# Shaping a minibinder along the edge of a β-sheet

The target is cytokinin riboside 5'-monophosphate phosphoribohydrolase from Betaproteobacteria, and the binder is a 65-residue miniprotein.

Target sequence: MVNPVFSIAVYCGSRPGTEPAHTDAATEVGTWIGSRGGQLVYGGGKTGLMGTVARACAQAGGRVLGVMPRALVAREVANTDCDELVVVETMHERKAIMAERSDAFIAMAGGIGTFEELFEIWTWRQLGYHNKPVGLLNINGYYDGLNTFIQTALRAEFMDDRQMALIEVGCEPAALLHTLVGHWEDNLKGR

Starting binder: MSDKEFLREFLKELEKESDIEVEELELKDGKRVTVYLKKNGKRKTITIYGFENLAEVVEILREVL

The predicted pose of the binder on its target:
């Protein structure tokens, strides 16, 4: 077994959504990671965008690490084709292991579970629990409403530019991933 | 029979019933089980946390293997 060059956590929906662009982006993200010798770290399921990104990463020659709470094994249909599957008891453990095993994080389209994961890892960076890059992939304007609300929070001074400096928002999968890995590589060099 | 010996015997029976080949078993502090195996010629790893007893480990392994 070859050690991956980098590991990227992907937070995304267990459903495919109604627009093909989300599935296409998941395929592009998985392929990008796999074709560059990377490891996907994700929720371990076979369904929706989760399944799409994992299959694309594996097909591109990458490693796939799934992290699955026992209670969700049947619901999300555990992907037993992962190179490594970690079964945990709680969602807290799932998120902690995903963060520990990853060099960078990217959120794609999803529901409230994806939002919760994004905000937690962004908050952890703000609090200094890690300094790993965090990305938000905004395909087809899916997150435009969220970004608008964040601007409201900034105007109301509940948030400031320091928090915004901790997240990279982009609409092009390859460009965003290149940026995230580049930031991670710069951190390794002490820059 | 130690916990590790019990799991090893269970995994031997599972090998007979499936196309997996168990290469190594780790049991750390009674709280983490790691199984290194081959399935269809590819190496895989299953790690299990947060169980109260070995019956739970057996249930999980049957479900994911």
């Amino acid at each position: 077994m070859v050690n991956p060059v980098f590991s990227i956590a992907v937070y995304c929906g267990s459903r495919p959504g109604t627009e093909p662009a989300h599935t296409d982006a998941a395929t592009e993200v998985g392929t990008w990671i796999g074709s560059r010798g990377g490891q996907l770290v994700y929720g371990g399921g076979k369904t929706g965008l989760m399944g799409t990104v994992a299959r694309a990463c594996a097909q591109a020659g990458g490693r796939v690490l799934g992290v699955m709470p026992r209670a969700l094994v049947a619901r999300e249909v555990a992907n037993t084709d992962c190179d490594e599957l970690v079964v945990v008891e709680t969602m807290h453990e799932r998120k902690a292991i995903m963060a520990e095993r990853s060099d960078a994080f990217i959120a794609m389209a999803g529901g409230i579970g994806t939002f919760e994961e994004l905000f937690e890892i962004w908050t952890w960076r703000q609090l200094g629990y890690h300094n790993k890059p965090v990305g938000l992939l905004n395909i087809n304007g899916y997150y435009d409403g969220l970004n608008t609300f964040i601007q409201t929070a900034l105007r109301a001074e509940f948030m400031d530019d320091r928090q915004m400096a901790l997240i990279e928002v982009g609409c092009e999968p390859a460009a965003l991933l290149h940026t995230l890995v580049g930031h991670w590589e710069d951190n390794l060099k002490g820059r | 029979m130690s916990d590790k010996e019990f799991l090893r015997e269970f995994l031997k029976e599972l090998e007979k019933e499936s196309d997996i080949e168990v290469e190594e078993l780790e049991l750390k502090d009674g709280k983490r089980v790691t199984v290194y195996l081959k399935k269809n010629g590819k190496r895989k790893t299953i790690t299990i946390y947060g169980f109260e007893n070995l019956a739970e480990v057996v249930e999980i392994l049957r479900e994911v293997l």

The site centres on a target strand running from E84 to V88. An acidic loop containing D81 and D83 leads into it, and nearby helices present R70, V73, A74, E93 and I97.

The binder lays its third strand alongside, with T45, T47 and Y49 making backbone hydrogen bonds to target D83, L85 and V87. From the binder's second helix, I60 and V64 rest against that strand, while E56 and E59 form salt bridges with target R70.

All structures here are predicted, and every outcome is computed from their interfaces rather than measured. Each variant mutates the best design so far and is compared with it.

## The paired strand and the loop beyond it

The first variant, T47→M, leaves predicted binding about the same. Methionine keeps threonine's backbone bonds to target L85 and V87 and its contact with V86. Strand pairing runs through the main chain, which may explain the tolerance.

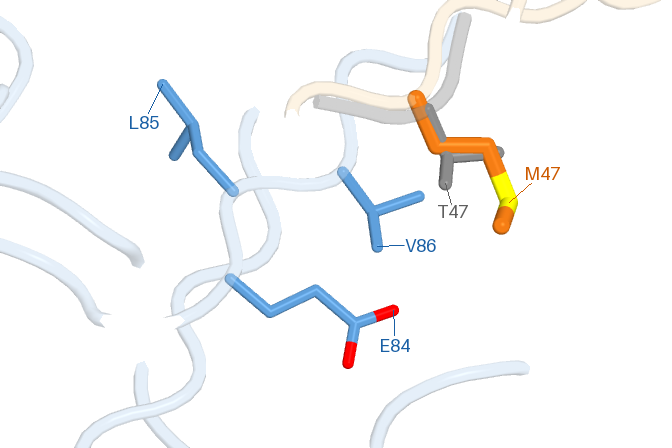
Binder T47→M beside target E84, L85 and V86, with the old side chain gray, the new one orange and target residues blue. Dashes in these pictures mark polar contacts in a single prediction; only those that persist from model to model count as bonds in the text.

Y49→F makes little difference to the prediction. Either ring lies against target V86 and I97, and the backbone bond to V87 persists, so the tyrosine hydroxyl appears dispensable.

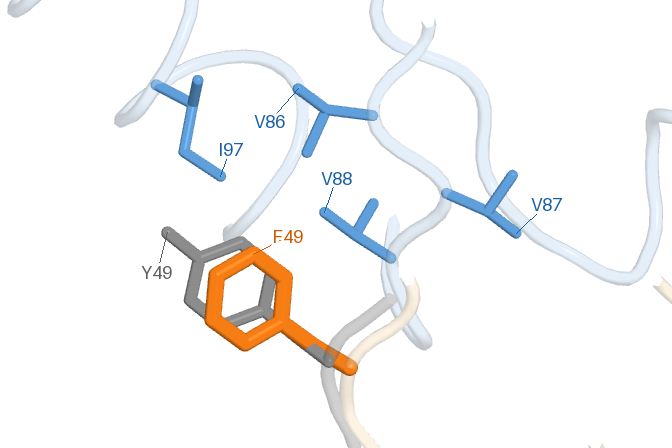
Binder Y49→F with target V86, V87, V88 and I97.

With G50→K, predicted binding is weaker. Glycine only grazes target E89, whereas lysine forms a salt bridge with E93 and a backbone hydrogen bond to R70. Binder E59 loses its bridge to R70, but that also happens with T47→M, so the contacts leave the decline unexplained.

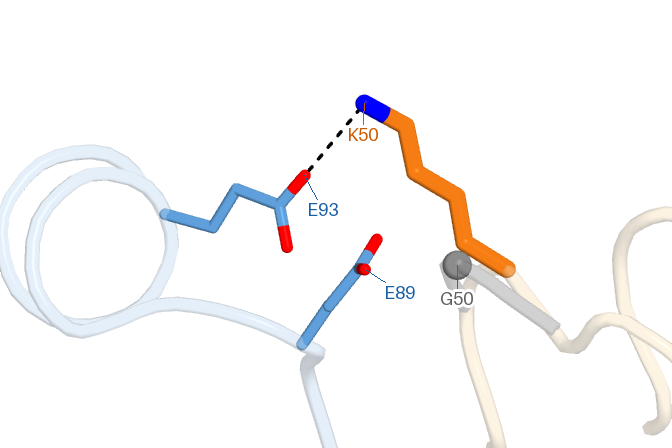
Binder G50→K near target E89 and E93.

## Where strand and helix meet the target

K44→N + T45→K + V64→T gives a poorer predicted binder. Binder K44 hydrogen-bonds to the backbone of target D81 and C82, a loop the shorter asparagine hardly reaches. K45 adds a salt bridge to target E84, and T64 still touches L85. Losing the loop bonds may be the cost, though no mutation is isolated here.

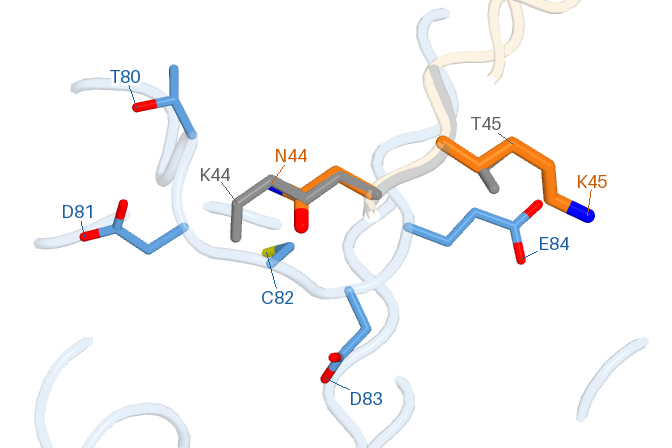
Binder K44→N and T45→K beside the target stretch from T80 to E84.

E63→I is about as likely to bind as the starting design, by the model. Isoleucine settles against target V73, which glutamate only brushes. The extra nonpolar contact brings no clear benefit, and the mutation is not kept.

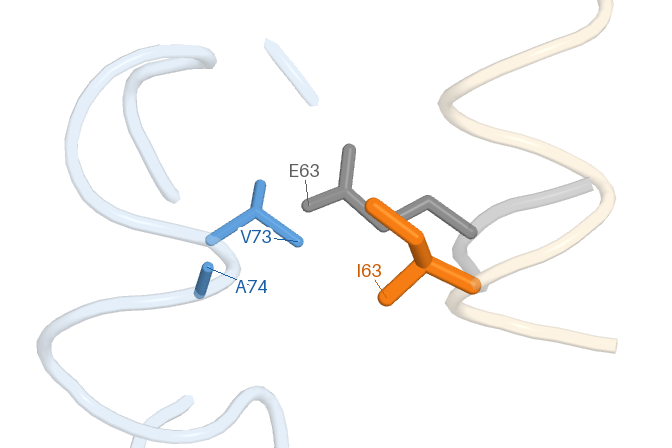
Binder E63→I with target V73 and A74.

K44→H + T47→V + V64→Q produces a large predicted loss. Histidine keeps the hydrogen bond to target C82 but merely leans on D81, while V47 preserves the strand pairing. Q64 meets target V73 instead of L85, and binder I46 loses L85 too. Uncovering that leucine is a plausible cause, though the changed hold on the loop may contribute.

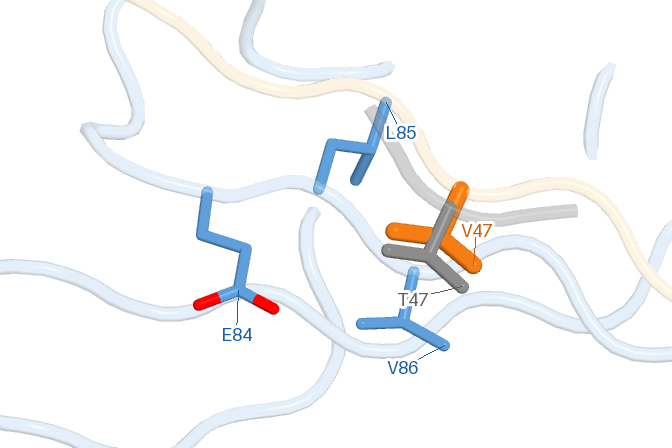
Binder T47→V beside target E84, L85 and V86.

For T45→F + I46→M + T47→F, predicted binding is far weaker. The original residues pair with the target strand and touch E84, L85 and V86, but the mutant cannot be placed reliably, so its contacts are unknown. This much bulk may keep the strands from closing together.

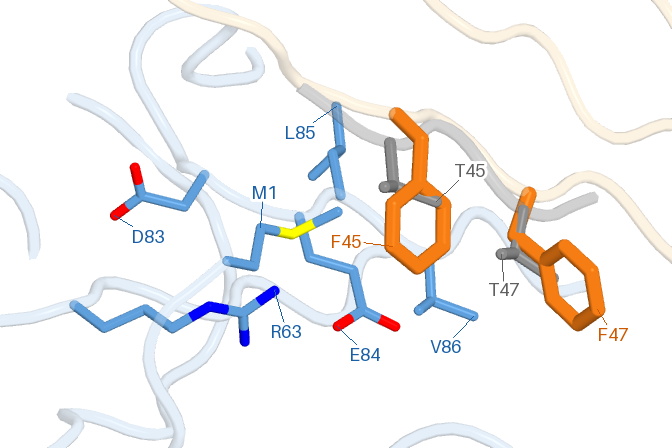
Binder T45→F and T47→F with target residues including D83, E84, L85 and V86.

Y49→F + E56→D + E63→I comes out roughly level in predicted binding. F49 retains tyrosine's contacts and adds target V88, D56 keeps the salt bridge to R70 without the packing, and I63 reaches V73 and A74. Touching more of the target is evidently not enough.

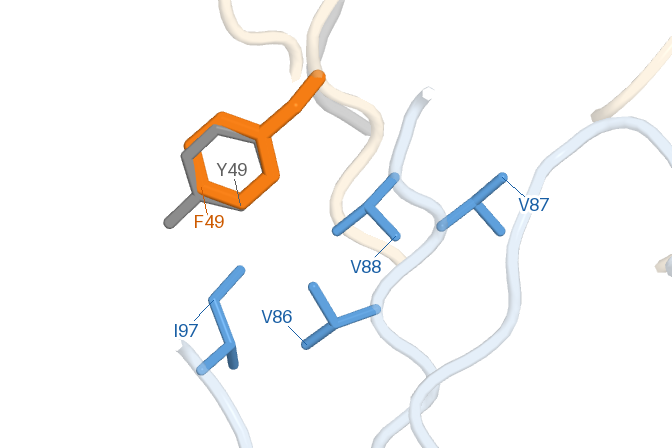
Binder Y49→F, within the combined variant, among target V86, V87, V88 and I97.

T45→V brings neither a predicted gain nor a loss. Valine has threonine's branched, strand-friendly shape and keeps its backbone bonds and contact with target E84. Binder I46 slips off target L85, suggesting that this loss alone is tolerable. The starting sequence remains the best design so far.

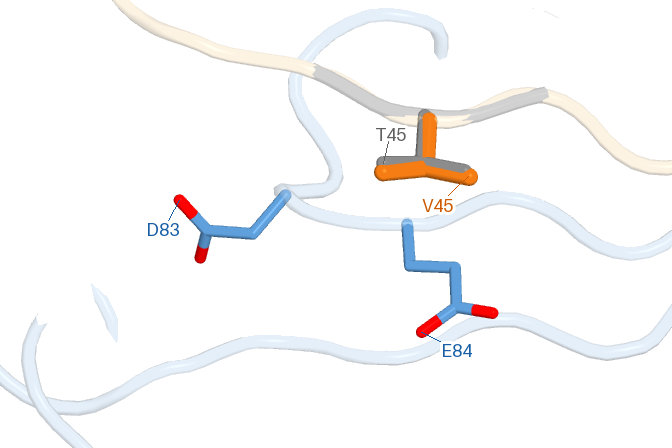
Binder T45→V next to target D83 and E84.

## Around target R70 and E93

G50→N + E56→Q + I60→V is more likely to bind, by the model, and becomes the best design so far. Asparagine adds a hydrogen bond to target E93 that glycine lacks. Q56 gives up the salt bridge but stays against target R70, and the smaller V60 still touches R70 and V87. Binder Y49 and E63 also pick up target V88 and A74, respectively.

The new hydrogen bond is a tempting explanation, but lysine also reaches E93 and fares worse. A compact, neutral donor may suit this loop better, although the credit belongs to the mutations as a group.

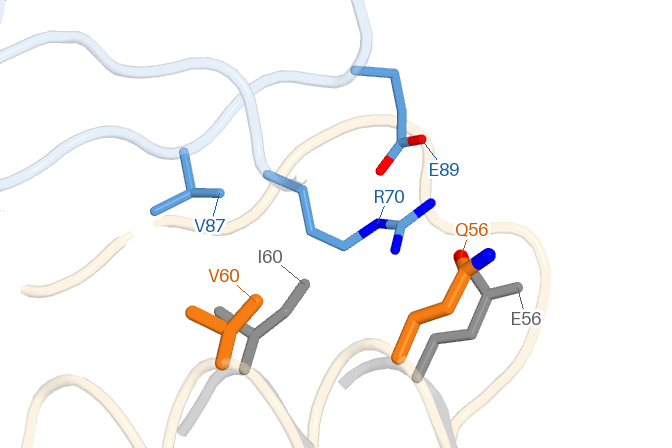
Binder E56→Q and I60→V with target R70, V87 and E89.

On this new background, A55→E leaves predicted binding essentially unchanged and is not retained. Neither side chain makes lasting contact with the target, so the added charge probably has little to act on.

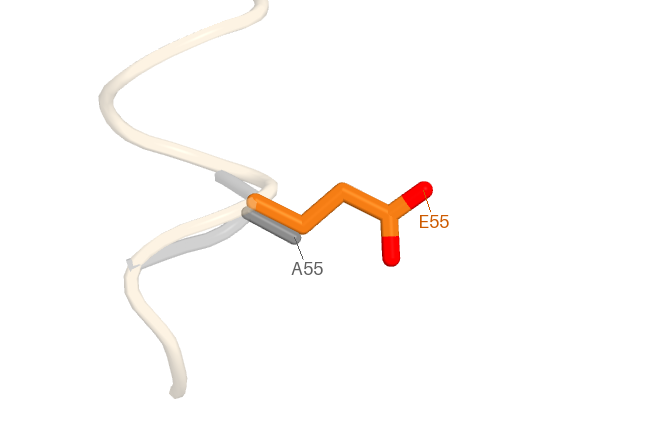
Binder A55→E, with no target residue close enough to draw.

## The nonpolar patches beside the strand

Y49→L yields a better predicted binder and is carried forward. Leucine keeps the backbone bond to target V87 and the contact with V86, while giving up tyrosine's contacts with V88 and I97. A smaller aliphatic side chain may fit more comfortably, but the contacts alone do not explain the gain.

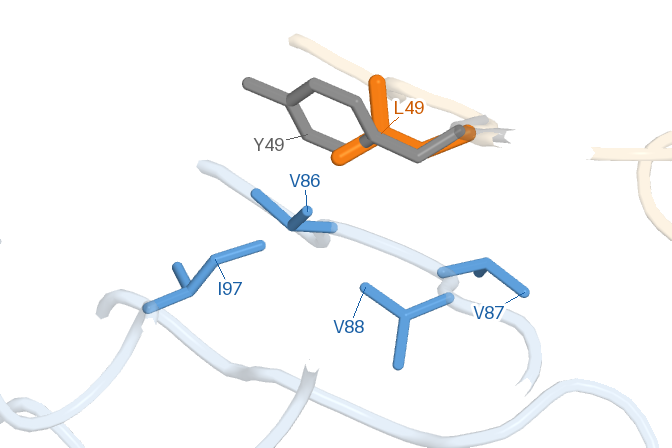
Binder Y49→L among target V86, V87, V88 and I97.

The charge reversal E63→K has no appreciable effect on predicted binding, so glutamate stays. Both residues lie against target V73, presumably through the hydrocarbon portion that each side chain offers.

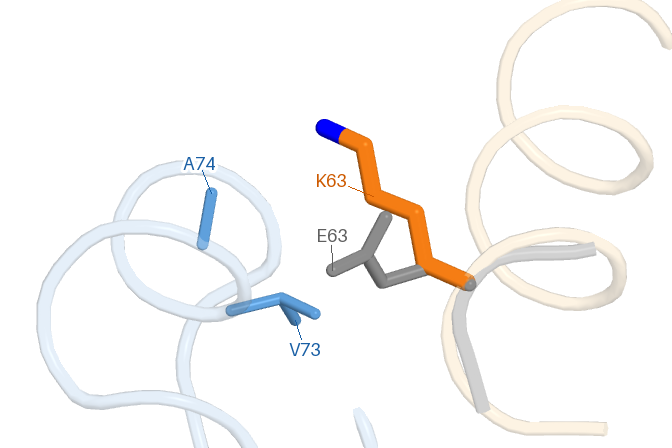
Binder E63→K beside target V73 and A74.

L49→F + E63→K + V64→F is a predicted loss. F49 regains target I97, K63 adds a hydrogen bond to the A74 backbone and a salt bridge to E76, and F64 touches T80 as well as L85. Binder K44, however, loses its bond to target D81. Since E63→K alone is neutral, suspicion falls on the aromatic rings, without singling out either.

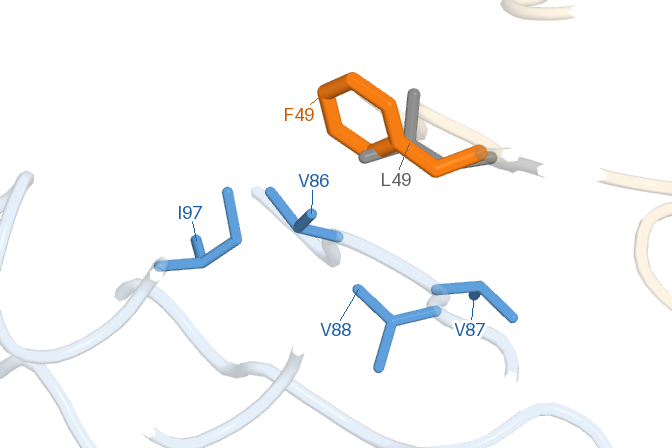
Binder L49→F with target V86, V87, V88 and I97.

## The binder loop and second helix

N50→G + Q56→D + V60→I makes the design less likely to bind, by the model. Glycine forfeits the hydrogen bond and packing with target E93, and binder L49 loses target V86. D56 restores a salt bridge to target R70, while I60 touches the same residues as valine. This near reversal of the earlier triple mutation supports that group's value, and the bridge does not make up the difference.

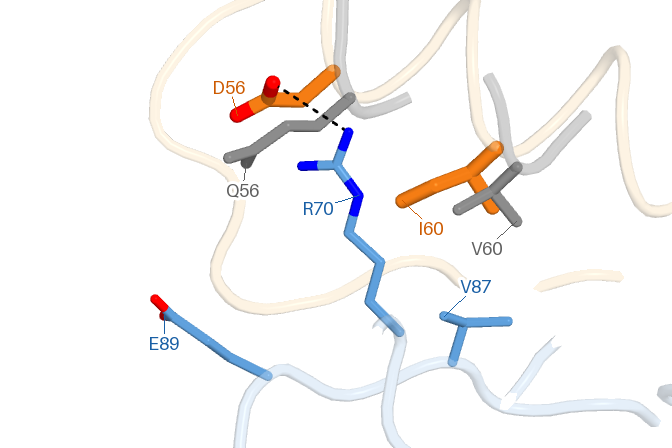
Binder Q56→D and V60→I near target R70, V87 and E89.

Predicted binding is weaker with F51→N. Phenylalanine only skims target E89, and asparagine has no stable contact, although neighbouring N50 now touches E89. The interface offers no clear cause; the ring may instead support the binder's own loop.

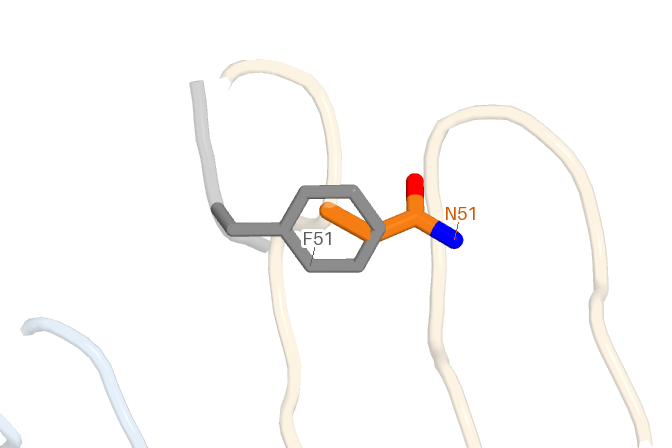
Binder F51→N, with the old binder laid onto the new pose and no target residue close enough to draw.

## The whole interface

The best design overall carries Y49→L + G50→N + E56→Q + I60→V. Its predicted binding is far stronger than the starting design's, and its interface is modelled with confidence.

Final binder: MSDKEFLREFLKELEKESDIEVEELELKDGKRVTVYLKKNGKRKTITILNFENLAQVVEVLREVL

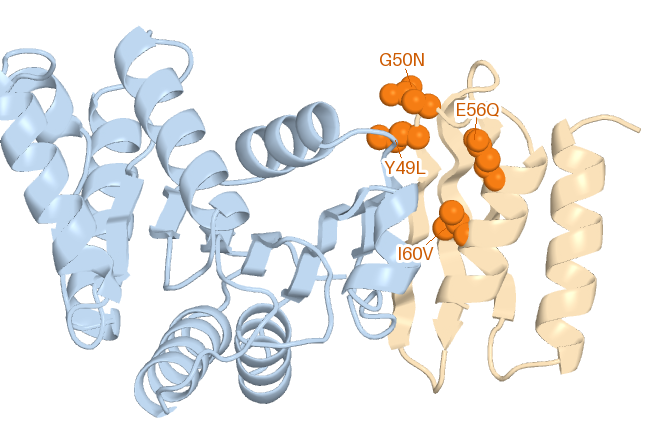
The final complex, with the target pale blue, the binder pale orange and side chains that differ from the start as orange spheres.

The predictions favor a binder whose positions 45, 47 and 49 pair through their backbones with target D83, L85 and V87. Threonine or valine serves at 45, threonine or methionine at 47, and leucine is preferred to tyrosine at 49. At one end of this strand, a long donor such as K44 reaches the backbone of the target loop, while nonpolar I46 and V64 cover target L85.

At the other end, the favored combination is N50 bonding to target E93, with Q56 and V60 against R70 and phenylalanine retained at binder position 51. Binder positions 55 and 63 tolerate the substitutions tried.

The predictions argue against lysine at 50, asparagine at 51, bulky residues across 45 to 47 together, and the tested combinations that replace K44 or V64. Added salt bridges and extra contacts are poor guides here, since the best predicted binder keeps the strand pairing and surrounds it with modestly sized side chains.